Single-residue edits to a minibinder against TsaE

The target is the tRNA threonylcarbamoyladenosine biosynthesis protein TsaE from Saprospiraceae.

Target sequence: MSNLTSDQFSFIVRDVTRLSQSVNSHLDRLLSNHVILLEAPMGAGKTTFVSALAALLGSLITPSSPTFSICNEYPLASPVSGYTQIVHMDLYRFKSIEEVLTSGIEDYLYDPQSLVVIEWPELITSLVVEPYTYITIEVMDDLQRKFVYSID

Starting binder sequence: MKQLDELLELLKENPDVSKELYNSAVKGIKEAIEKFGESLEEGFEAYVQFKAEFLKRMYEAGFSEEYADEVRRSMNNLLNELIDYFEEQAQ

All structures and outcomes described here are computed predictions, and none has been confirmed by experiment.

The first design applies p.Phe44Val to the starting binder and scores far below it. Phe44, in the binder's third helix, rests against target Ser20, whereas with valine the binder can no longer be placed reliably on the target. The short, branched side chain probably cannot cover the surface that the aromatic ring reaches. The starting sequence remains the working design.

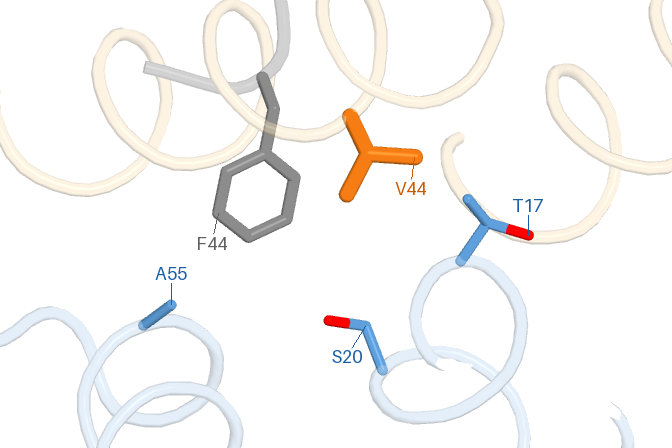
Binder edit p.Phe44Val near target Thr17, Ser20 and Ala55, with the old side chain in gray, the new one in orange and target residues in blue. Only one of the repeated predictions is pictured each time, with dashes for its possible hydrogen bonds; the text follows the consensus of the predictions, so the two can differ.

With p.Asn80Asp, in the fourth helix, predicted binding is greatly improved. Like asparagine, the aspartate lies against target Gln21 and Asn24 and makes a backbone hydrogen bond with Gln21, but it adds a hydrogen bond to Asn24. A carboxylate is a strong acceptor for an amide donor, so the gain plausibly comes from better polar pairing with almost no change in shape. Asp80 is carried forward in the working design.

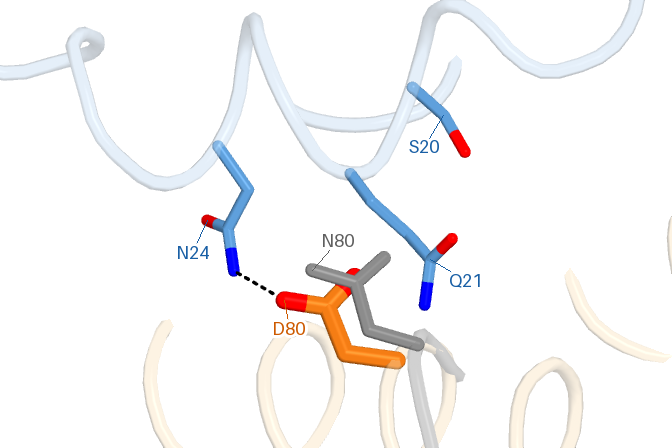
Binder edit p.Asn80Asp with target Ser20, Gln21 and Asn24.

The edit p.Lys51Arg is predicted to be very damaging. From the third helix, Lys51 donates hydrogen bonds to the backbone of target Ala55 and Leu56. Arginine preserves the charge, yet the modelled complex becomes uncertain, perhaps because its broad guanidinium group does not fit where the compact amine does. Lysine is retained.

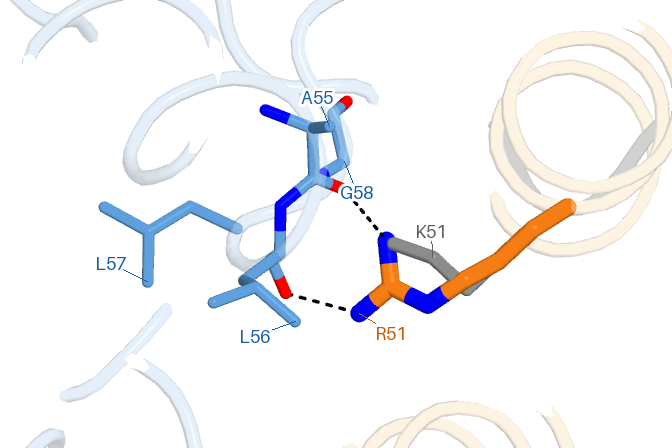
Binder edit p.Lys51Arg with target Ala55, Leu56, Leu57 and Gly58.

Further along the same helix, p.Tyr59Gln is expected to reduce affinity sharply. Tyr59 lies against Ser78 and Pro79 in a target loop, while glutamine only grazes these residues and Ala77. Aromatic rings make good partners for proline, and a narrow, flexible amide presumably offers too little surface in exchange. The working design keeps its tyrosine.

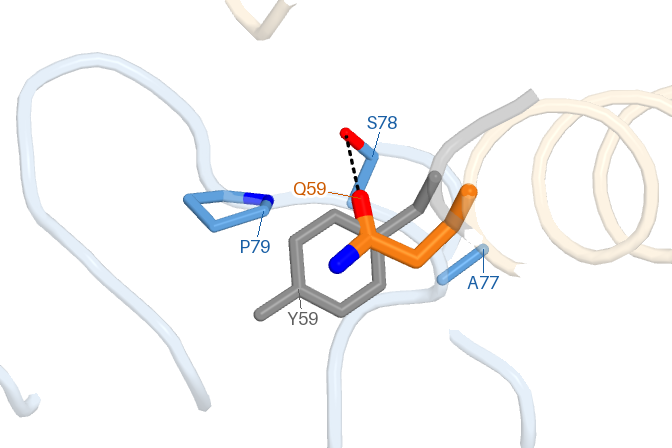
Binder edit p.Tyr59Gln with target Ala77, Ser78 and Pro79.

The next design carries p.Lys56Ala, which leaves predicted binding essentially unchanged. Binder Lys56, also in the third helix, brushes target Leu60 and Ala77, and the alanine settles against Ala77. A methyl group appears to serve this small nonpolar contact as well as the long, charged chain. With no clear gain, the edit is not adopted.

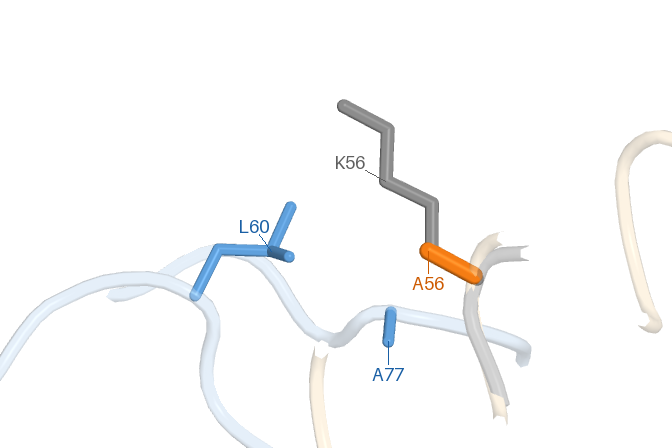
Binder edit p.Lys56Ala with target Leu60 and Ala77.

A design with p.Lys51Phe scores far below the working design. The ring cannot donate lysine's hydrogen bonds to the backbone of target Ala55 and Leu56, and no dependable binding arrangement emerges. Since arginine can donate such bonds and also fares badly, the shared difficulty may be a wide, flat end group. Lys51 stays.

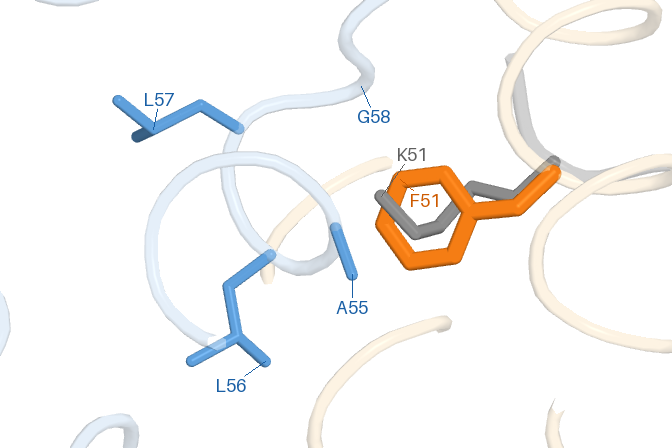
Binder edit p.Lys51Phe with target Ala55, Leu56, Leu57 and Gly58.

Near the start of the fourth helix, p.Glu65Met is predicted to be harmful and is set aside. Both glutamate and methionine sit against target Pro79, and the edited design even gains a contact elsewhere, between binder Leu40 and target Thr17. The contacts therefore do not account for the decline.

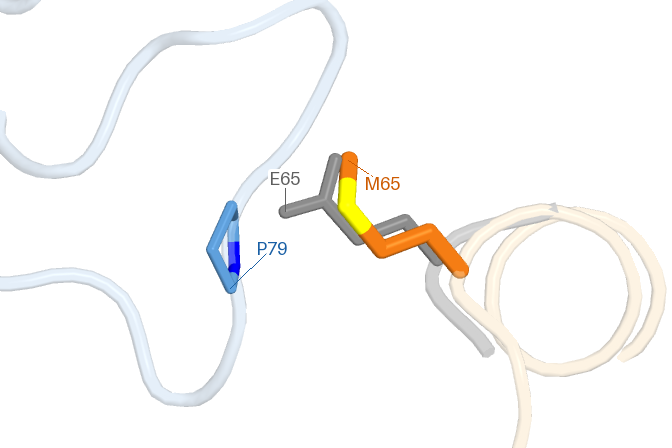
Binder edit p.Glu65Met with target Pro79.

One turn along that helix, p.Ala68Ile is expected to enhance affinity. Alanine and isoleucine each make only glancing contact with target Ser78, so no new interaction explains the benefit. The larger nonpolar side chain might steady the binder's own packing beside the target loop, although this is conjecture. Ile68 joins Asp80 in the working design.

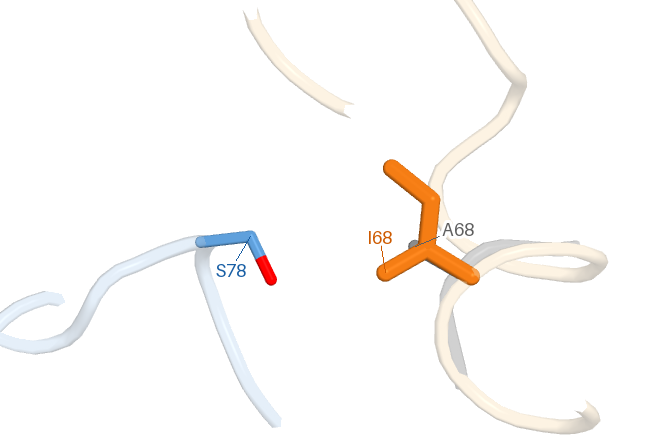
Binder edit p.Ala68Ile with target Ser78.

On this background, p.Glu65Leu reduces predicted binding. Leucine maintains the contact with target Pro79, as methionine does. That two differently shaped hydrophobic residues both do worse suggests a preference for glutamate's charge or polarity, possibly because the position is partly exposed to water. Glu65 is kept.

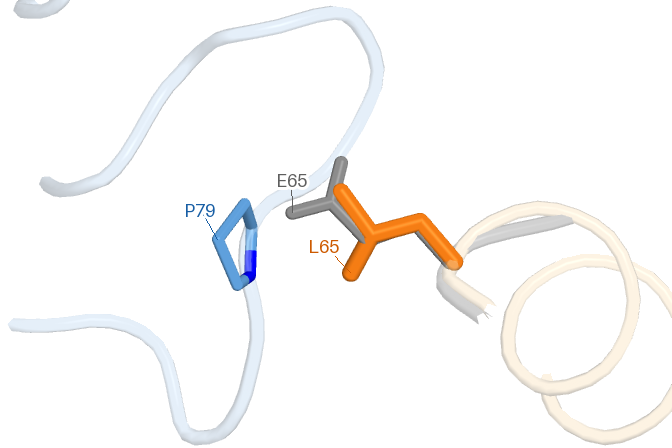
Binder edit p.Glu65Leu with target Pro79.

The charge reversal p.Glu38Lys, in the second helix, is predicted to be harmless but brings no advantage. Neither side chain makes a lasting contact with the target, which probably explains why the sign of the charge matters so little. The working design is unaltered.

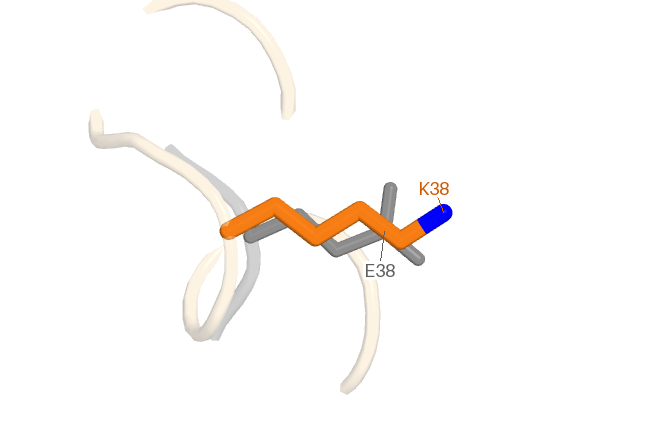
Binder edit p.Glu38Lys, with no target residue close enough to be drawn.

The design bearing p.Lys51Leu scores about level with the working design. Leucine gives up the hydrogen bonds to the backbone of target Ala55 and Leu56 and only skims Ala55 and Gly58. Meanwhile, binder Arg72 gains a hydrogen bond to the Leu56 backbone, and binder Glu87 gains packing against target Arg18. Lysine's bonds thus seem dispensable, perhaps because a modest aliphatic side chain fits and Arg72 compensates. The edit is not carried forward.

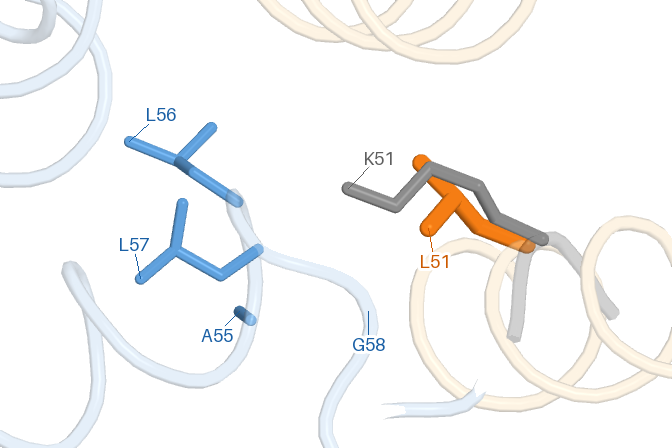
Binder edit p.Lys51Leu with target Ala55, Leu56, Leu57 and Gly58.

In the first helix, p.Glu13Ser has no appreciable effect on predicted binding. The position has no persistent target contact with either residue, so shortening the side chain and removing its charge apparently costs the interface nothing. Glu13 remains.

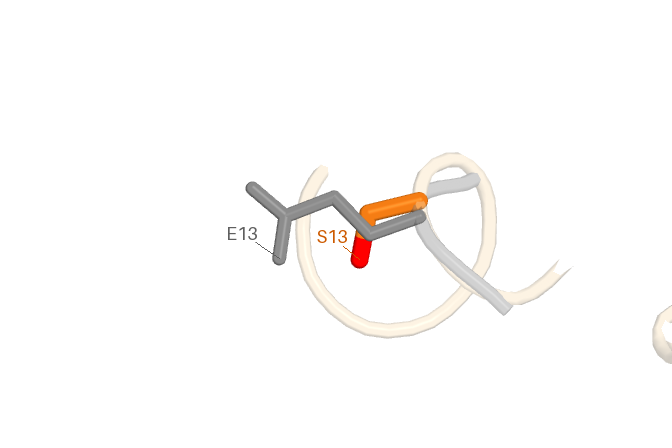
Binder edit p.Glu13Ser, with no target residue close enough to be drawn.

The edit p.Arg72Ile is predicted to be highly damaging. Arg72 extends from the fourth helix to lie against target Leu57 and Val80, and with isoleucine the binder's position becomes poorly defined. Although both partners are hydrophobic, a short, branched residue may lack the reach of arginine's aliphatic stem, and it has no polar tip to offer the nearby backbone. Arginine is retained.

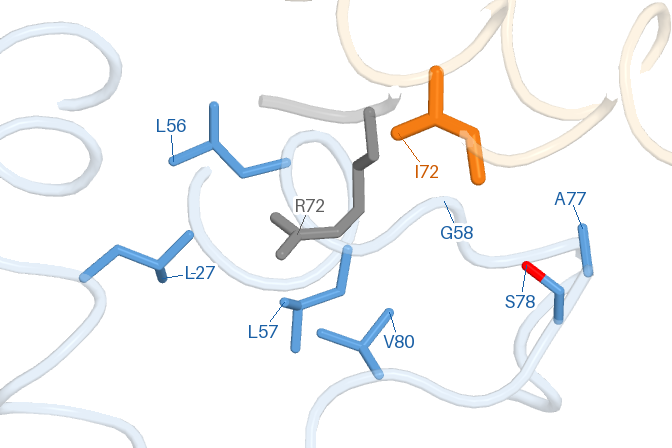
Binder edit p.Arg72Ile with target Leu27, Leu56, Leu57, Gly58, Ala77, Ser78 and Val80.

Predicted binding is greatly reduced by p.Ala52Asp, in the third helix. Ala52 fits against target Gly58, but the aspartate variant yields no credible model of the complex. Glycine permits a close approach of the two backbones, which likely leaves neither room nor solvation for a carboxylate. The working design keeps Ala52.

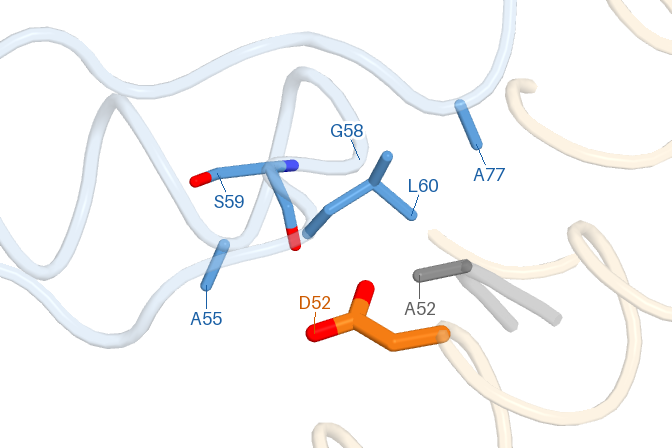
Binder edit p.Ala52Asp with target Ala55, Gly58, Ser59, Leu60 and Ala77.

The edit p.Lys51Met is predicted to be tolerated, scoring about the same as the working design, and is not adopted. Methionine replaces lysine's backbone hydrogen bonds with packing against target Leu56, and binder Arg72 again bonds to the Leu56 backbone. Across the variants at position 51, shape appears to matter more than charge: lysine, leucine and methionine are accommodated, whereas arginine and phenylalanine are not.

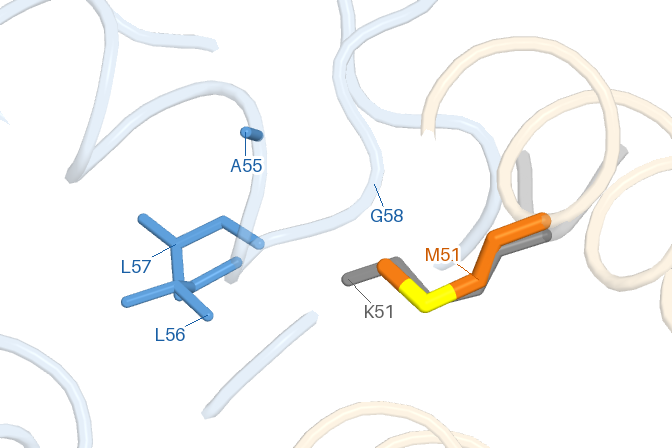
Binder edit p.Lys51Met with target Ala55, Leu56, Leu57 and Gly58.

The best design overall is therefore p.Ala68Ile/p.Asn80Asp, which scores far above the starting binder and has a confidently predicted interface.

Final binder sequence: MKQLDELLELLKENPDVSKELYNSAVKGIKEAIEKFGESLEEGFEAYVQFKAEFLKRMYEAGFSEEYIDEVRRSMNNLLDELIDYFEEQAQ

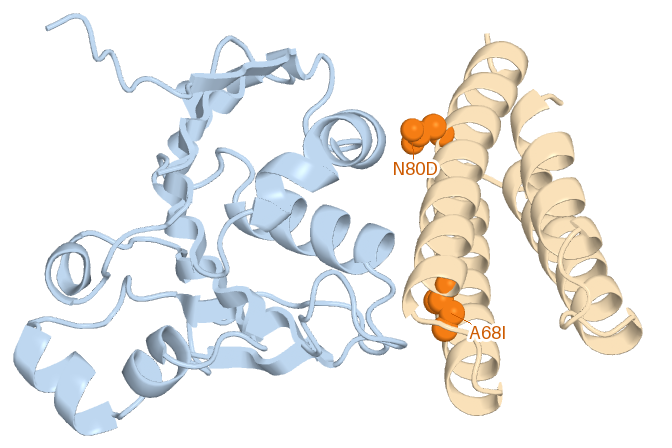
The final complex, with the target in pale blue, the binder in pale orange and the side chains that differ from the start as orange spheres.

For this target, the predictions favor an interface carried by the binder's third and fourth helices. The third should present aromatic rings at position 44, against target Ser20 and Ala55, and at position 59, against Ser78 and Pro79. It should also keep a small residue at 52, opposite Gly58, and lysine or a similarly sized aliphatic residue at 51. In the fourth helix, the favored choices are aspartate at 80 to pair with target Asn24, a long arginine at 72 against Leu57 and Val80, and, for less evident reasons, glutamate at 65 and isoleucine at 68. The final model also shows salt bridges from binder Arg73 to target Asp28 and from binder Glu87 to target Arg18. Binder Asn76, Asn77 and Asp84 hydrogen-bond to the target's Leu56 backbone, Asn24 and Gln21, respectively, although none of these five binder positions is tested by an edit.

The predictions argue against smaller replacements at 44, 59 and 72, wide end groups at 51, a carboxylate at 52 and hydrophobic residues at 65. Positions 13, 38 and 56 accept the substitutions tried, with little change in expected affinity.